Designing a minibinder against a Sphingobium STAS/SEC14 domain-containing protein

A methionine stands out from a helix of the target, a STAS/SEC14 domain-containing protein from Sphingobium, with a leucine and two arginines nearby and loops alongside. All structures and outcomes here are computed by comparing predicted interfaces, and none is measured.

Target sequence: MDKFDIVTEPAYKLIRATLSGFFDGATVAQFGRAVQMASAGMGCQSGEHLLLVDTTRCALQAQDVVGAFQALITDSPLKSKRIAIVTGSSLSRMQVRRILVRDQAMMFDNAADAEQWVLTGTLGAQAA

Starting binder, 64 residues: MKGVTVEDVKKYIYDLMGPEFKEELEKVFEEIKKKSKNEEEEIENLVKETGGEKELKEWVKKNR

Predicted starting complex, target first:
């Protein structure tokens, strides 16, 4: 079973990632490189791509894995314009909160709200 | 889940997530206990939070 899958929507400069199971440091690095390649492949400069990550199929990760994801956010050359993370459990949200150490990054408990915000920059309280 | 106690699942979660989450974990554990009808449901809810029931069972066998 693949740990992640990436699909792009170039019309929106959007990267959709689905993560599953347990990661280790090497797999986190592979995911980071895949996102960078997807952004570059769409012709994005830093700050241009949108990133939507579905983590609802992930298990809780070890502490060093959480640190590795956090490092991707801080160290990647092509920065995301916005990052939306869909989470599946209370404990996974705690881990994701530690990972999201920047502006323009938010957690959501459902994919529809995450997608609306990542695409538009607006929260969908009234539209939903 | 046979042979797994609430304390087993909590210990697994503490080991995996590390000590800096202790206060936040205690709050979530209390919330899960409150919403659970009994110990069996409390265990089920805690296991759902881990997303890794197979790995939890293996960990408990090694660390009990």
């Amino acid at each position: 079973m693949d740990k992640f899958d990436i699909v792009t929507e170039p019309a929106y400069k959007l990267i959709r990632a689905t993560l599953s199971g347990f990661f280790d440091g090497a797999t986190v690095a592979q995911f980071g490189r895949a996102v960078q390649m997807a952004s570059a492949g769409m012709g994005c400069q830093s700050g241009e791509h949108l990133l939507l990550v579905d983590t609802t199929r992930c298990a809780l990760q070890a502490q060093d894995v959480v640190g590795a994801f956090q490092a991707l956010i801080t160290d990647s050359p092509l920065k995301s314009k916005r990052i939306a993370i869909v989470t599946g459990s209370s404990l996974s949200r705690m881990q994701v909160r530690r990972i999201l150490v920047r502006d323009q990054a938010m957690m959501f408990d459902n994919a529809a709200d995450a997608e609306q915000w990542v695409l538009t920059g607006t929260l969908g309280a009234q539209a939903a | 889940m046979k042979g797994v106690t609430v304390e087993d699942v909590k210990k697994y979660i503490y080991d995996l997530m590390g000590p800096e989450f202790k206060e936040e974990l205690e709050k979530v554990f209390e919330e899960i206990k409150k919403k659970s009808k009994n110990e069996e449901e409390e265990i089920e809810n805690l296991v759902k939070e881990t997303g890794g029931e197979k790995e939890l069972k293996e960990w408990v066998k090694k660390n009990r």

That methionine is target M94. At the start, binder M17, F21, E24, L25 and V28 gather around it, while binder L16 and T50 meet the loop containing target L60. Every swap is in the binder, and each mutant is compared with the parent sequence, the best design up to that point.

1. T50H scores below the parent sequence. Binder T50, in helix 3, makes a backbone-to-backbone hydrogen bond with target L60. Histidine could in principle make the same bond, but the model cannot place this mutant reliably, so the cause is unclear.

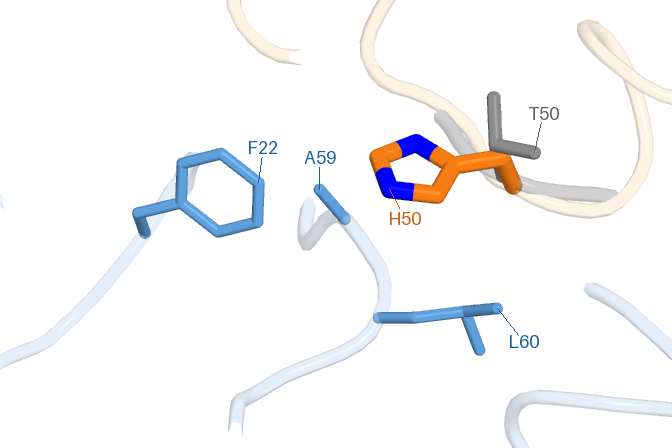
T50H near target F22, A59 and L60, with the old side chain gray, the new one orange and target residues blue. In every panel, a dashed line is a polar contact in that particular model; the discussion ignores those that don't recur across predictions.

2. E41D is predicted to be neutral and is not kept. Neither acid makes lasting contact with the target from this helix 3 position. Binder V28 loses its contact with target M94, at no evident cost.

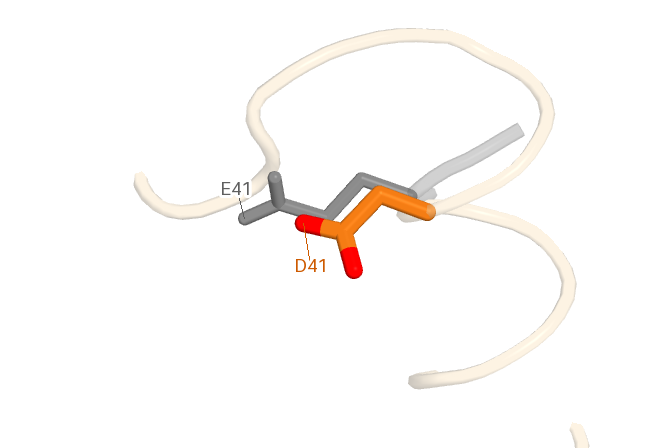
E41D, with no target residue close enough to draw.

3. E49A ranks lower. Binder E49, in helix 3, hydrogen-bonds to target S89 and the backbone of S90 and L91. Alanine still touches L91 but makes none of these bonds. A carboxylate suits the exposed backbone NH groups at the start of a helix, which probably explains the loss.

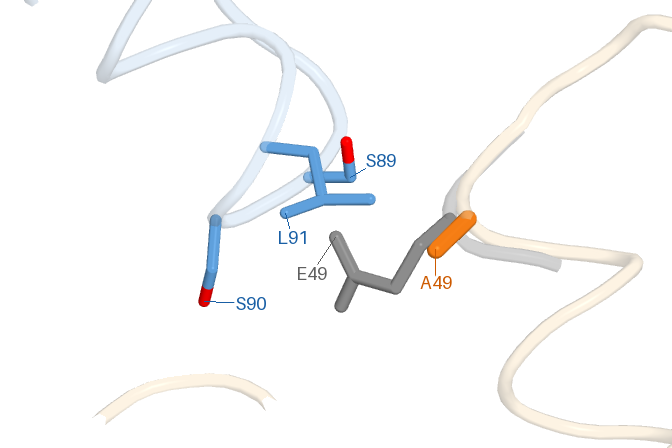
E49A beside target S89, S90 and L91.

4. V28F outperforms the parent sequence in silico and is carried forward. From helix 2, valine rests on target L91 and M94, and phenylalanine extends this contact to S90. The broad ring plausibly covers the patch more fully. Elsewhere, binder M17 gains target L60, while binder L25 loses L91.

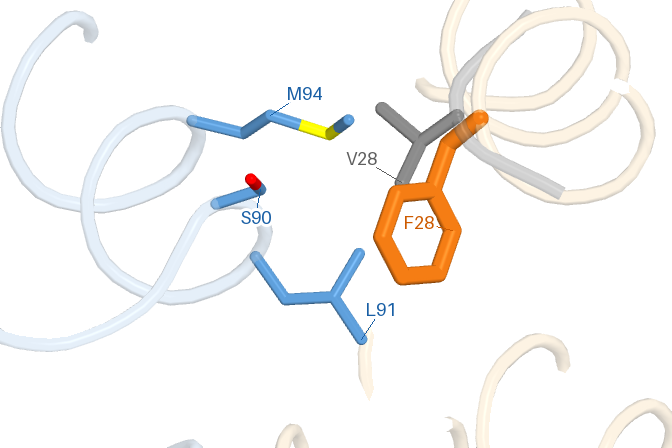
V28F with target S90, L91 and M94.

5. D15K ranks level with the parent sequence, which stays unchanged. This helix 1 position has no steady hold on the target with either charge. Binder L16 loses target Q61 and binder M17 loses L91, without apparent penalty.

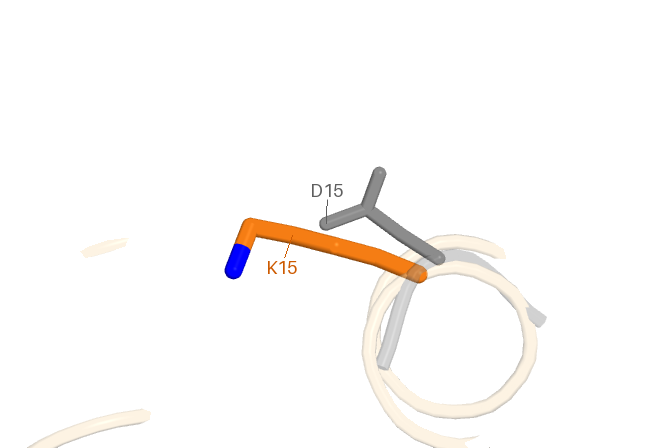
D15K, with no target residue within drawing range.

6. L25M is predicted to be deleterious. Both side chains only graze target L91 and M94 from helix 2, so their direct contacts explain little. Binder M17 loses L91, but the same loss was tolerated in mutant 5.

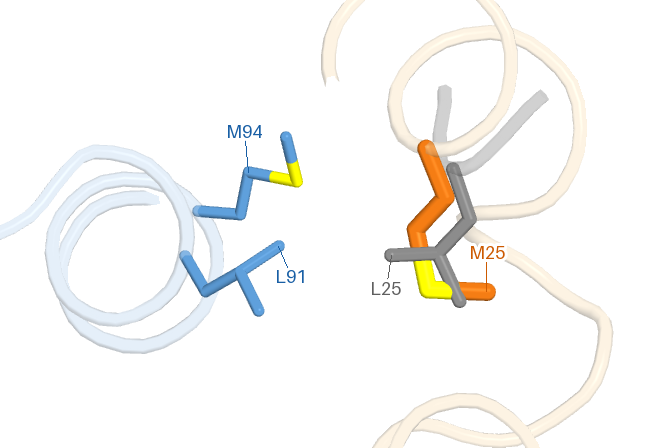
L25M near target L91 and M94.

7. D15K + L16M scores above the parent sequence, and both swaps are kept. Binder K15 stays clear of the target. In helix 1, L16 lay against target L60, Q61 and A62; M16 retains L60 and Q61 and makes a backbone hydrogen bond to Q63. Binder T50 also settles against L60, though other contacts lapse. Since D15K alone was neutral, the flexible methionine is the likelier source of the gain.

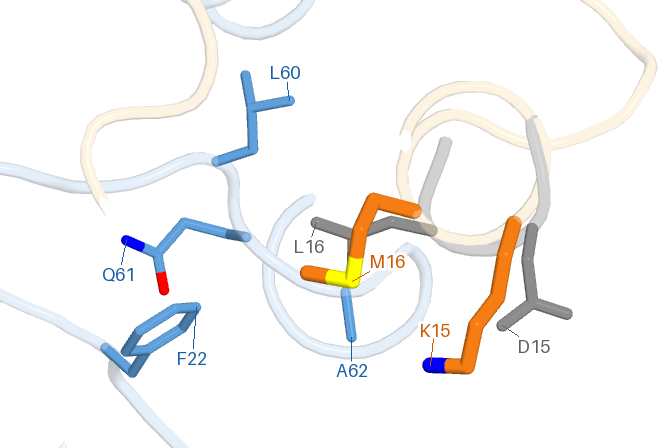
L16M and D15K, shown with target F22, L60, Q61 and A62.

8. F21Q + G51V ranks far lower. Both positions lie in binder loops. Glutamine keeps the phenylalanine's contact with target R98 but not M94, and valine loses the glycine's faint contact with target C58 and A59. A polar group may suit position 21 poorly, or valine may strain a turn that needs glycine; the pair cannot separate these ideas.

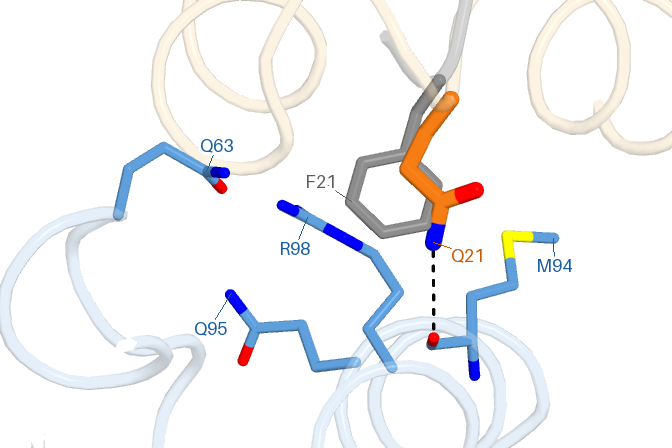
F21Q with target Q63, M94, Q95 and R98.

9. F28L + T50F underperforms by a wide margin in silico. Leucine still touches target S90, L91 and M94. Binder F50 keeps its contacts with target L60 and adds F22 and A59, while binder E24 loses a salt bridge to target R97. The contacts do not clearly account for so large a drop, and touching more residues evidently need not help.

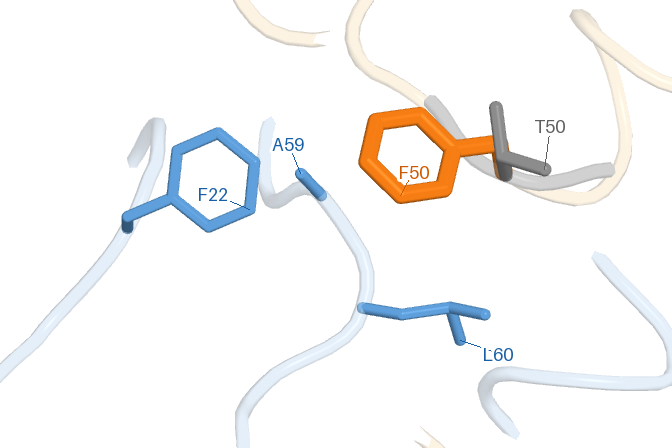
T50F beside target F22, A59 and L60.

10. F21L is predicted to be beneficial and enters the parent sequence. Leucine keeps target R98 and gives up M94. Meanwhile, binder M16 gains target A62 and a backbone hydrogen bond to Q95, and binder M17 regains L91. A smaller, still nonpolar side chain may let its neighbours seat better. Losing M94 here therefore seems insufficient to explain mutant 8.

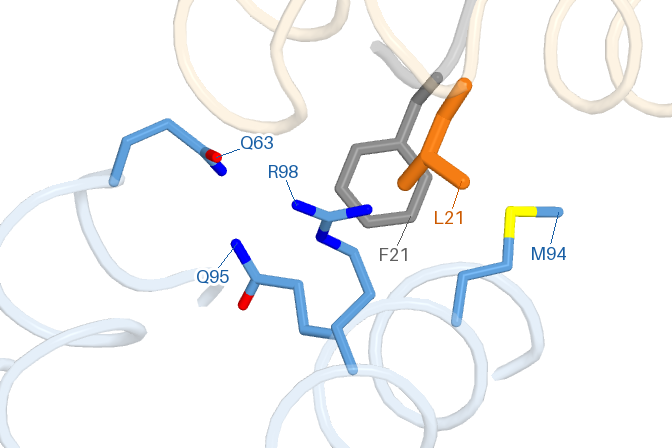
F21L with target Q63, M94, Q95 and R98.

11. K15H + M16N scores far below the parent sequence. Binder position 15 only brushes target Q63, before and after. N16 holds on to target L60 but loses Q61, A62 and the backbone hydrogen bonds to Q63 and Q95. The short, polar asparagine is the natural suspect, although it is not tested alone.

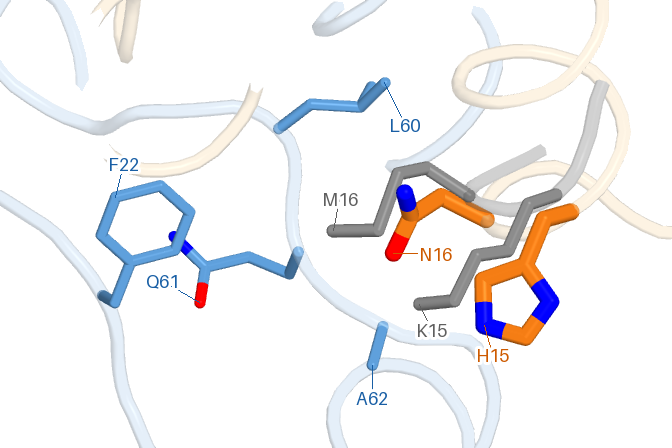
M16N and K15H, shown with target F22, L60, Q61 and A62.

12. D8E + G18H ranks higher, and both swaps are carried forward. Position 8, in binder helix 1, stays away from the target. In the following loop, glycine hardly reaches target Q63, whereas histidine lies against Q63 and R98 and hydrogen-bonds to R98. A ring that can both pack and accept a hydrogen bond suits this polar edge, though a contribution from D8E cannot be excluded.

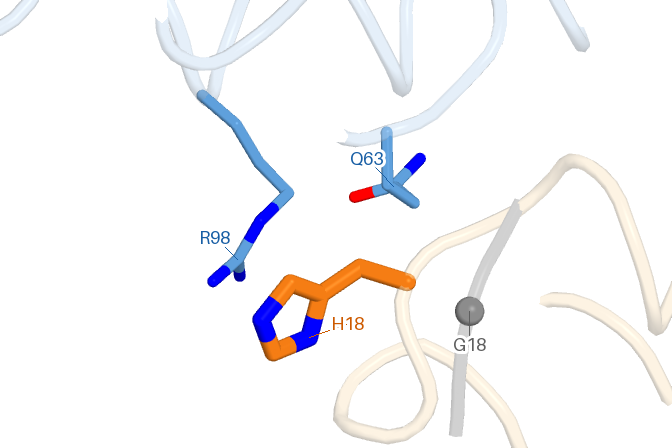
G18H with target Q63 and R98.

13. M17N + E49Q is predicted to be strongly deleterious. In the parent sequence, binder loop residue M17 spans target L60, L91, M94 and Q95, while binder E49 bonds to S89, S90 and L91. The mutant has no dependable placement on the target. Losing the nonpolar reach, the negative charge or both could be responsible.

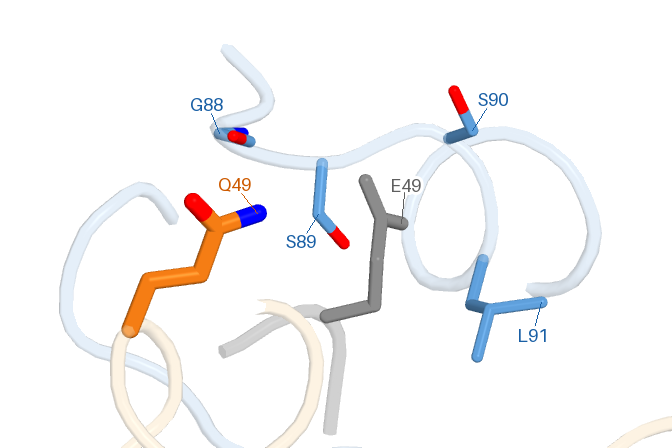
E49Q, laid onto the earlier design's pose, beside target G88, S89, S90 and L91.

14. M17Q + E24I also ranks far lower, again with no trustworthy model of the complex. Glutamine brings an amide to binder M17's largely nonpolar surroundings. Isoleucine cannot replace the salt bridge to target R97 made by binder E24, which also touches M94 from helix 2. Either change might matter.

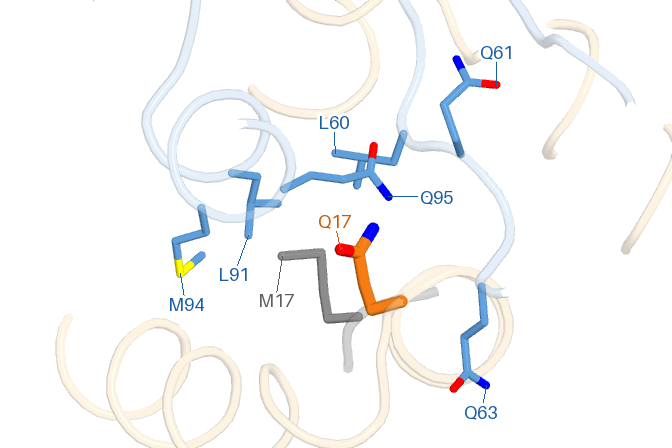
M17Q with target L60, Q61, Q63, L91, M94 and Q95.

15. E20V + F28M scores well below the parent sequence. Binder E20, in a loop, forms a salt bridge with target R98, which valine merely skims. Binder M28 retains target L91 and M94 but loses S90. Both charge pairing and surface coverage shrink, and their shares of the drop are unknown.

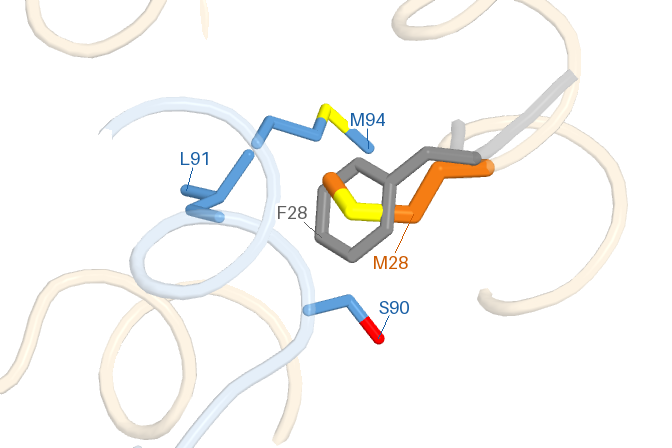
F28M with target S90, L91 and M94.

16. M17L underperforms in silico. Leucine reaches target L60, M94 and Q95 but misses L91, while binder L21 picks up M94. Nonpolar character alone appears insufficient here, and methionine's longer, unbranched chain probably fits between these target residues better.

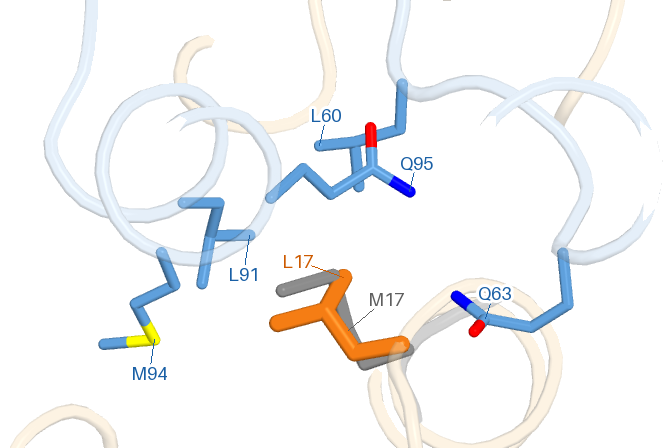
M17L with target L60, Q63, L91, M94 and Q95.

17. I13L ranks lower. Both isomers touch target L91 from helix 1, but nearby contacts shuffle: binder L25 and F28 lose target M94, L21 gains it, and L25 gains L91. Moving the side chain's branch point may disturb how the binder's nonpolar residues fit together.

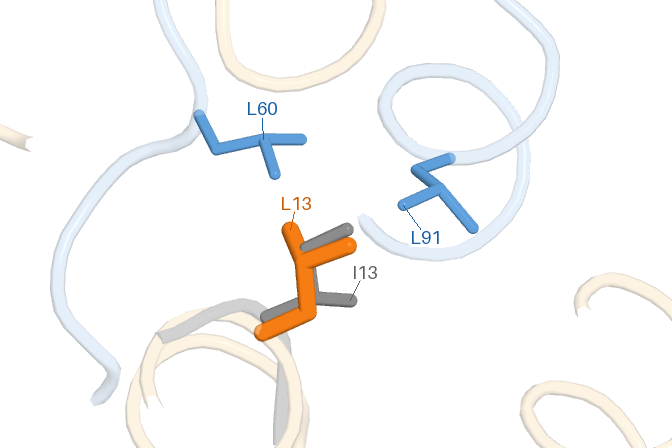
I13L near target L60 and L91.

18. L21I + E49L scores far below the parent sequence. Binder position 21 trades target R98 for M94. Binder L49 touches only target L91 and loses the hydrogen bonds to S89, S90 and L91. This echoes E49A, although L21I may add to the penalty.

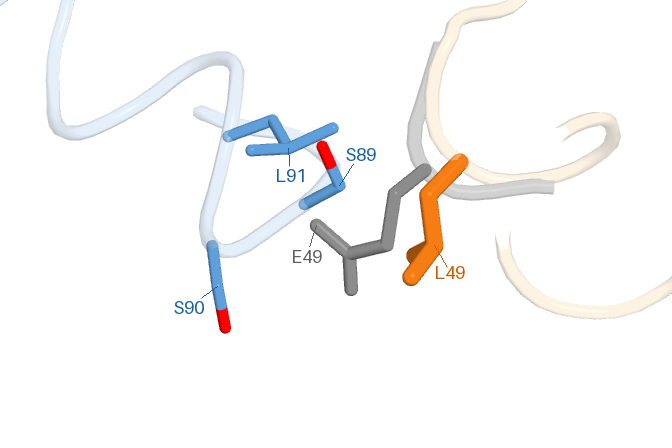
E49L beside target S89, S90 and L91.

The best design is mutant 12, which carries D8E + D15K + L16M + G18H + F21L + V28F. It ranks far above the starting binder, and its interface is predicted with confidence.

Final sequence: MKGVTVEEVKKYIYKMMHPELKEELEKFFEEIKKKSKNEEEEIENLVKETGGEKELKEWVKKNR

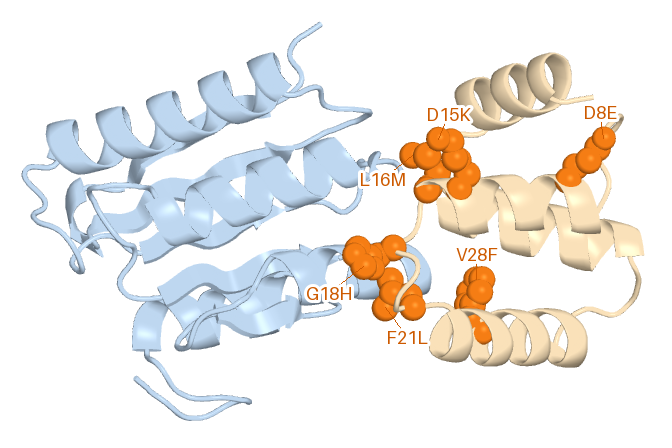
The final complex, with the target pale blue, the binder pale orange and side chains that differ from the start as orange spheres.

The predictions favor a nonpolar centre over target L60, L91 and M94, built from methionine at binder position 17, isoleucine at 13, leucine at 25 and an aromatic ring at 28. Beside it, they prefer methionine at binder 16 along target L60 to A62, and leucine at binder 21 against target R98.

At the rim, they favor polar partners. Binder E49 bonds to target S89 and the backbone of S90 and L91, and binder T50 pairs its backbone with target L60. Binder H18 and E20 meet target R98, and binder E24 meets R97, though these three are changed only alongside other swaps.

The changes to avoid are removing the carboxylate at binder 49 and putting a ring at 50. With less certainty, because the evidence comes from paired swaps, the predictions also disfavor amides at binder 16, 17 or 21 and nonpolar replacements for the acids facing the target's arginines.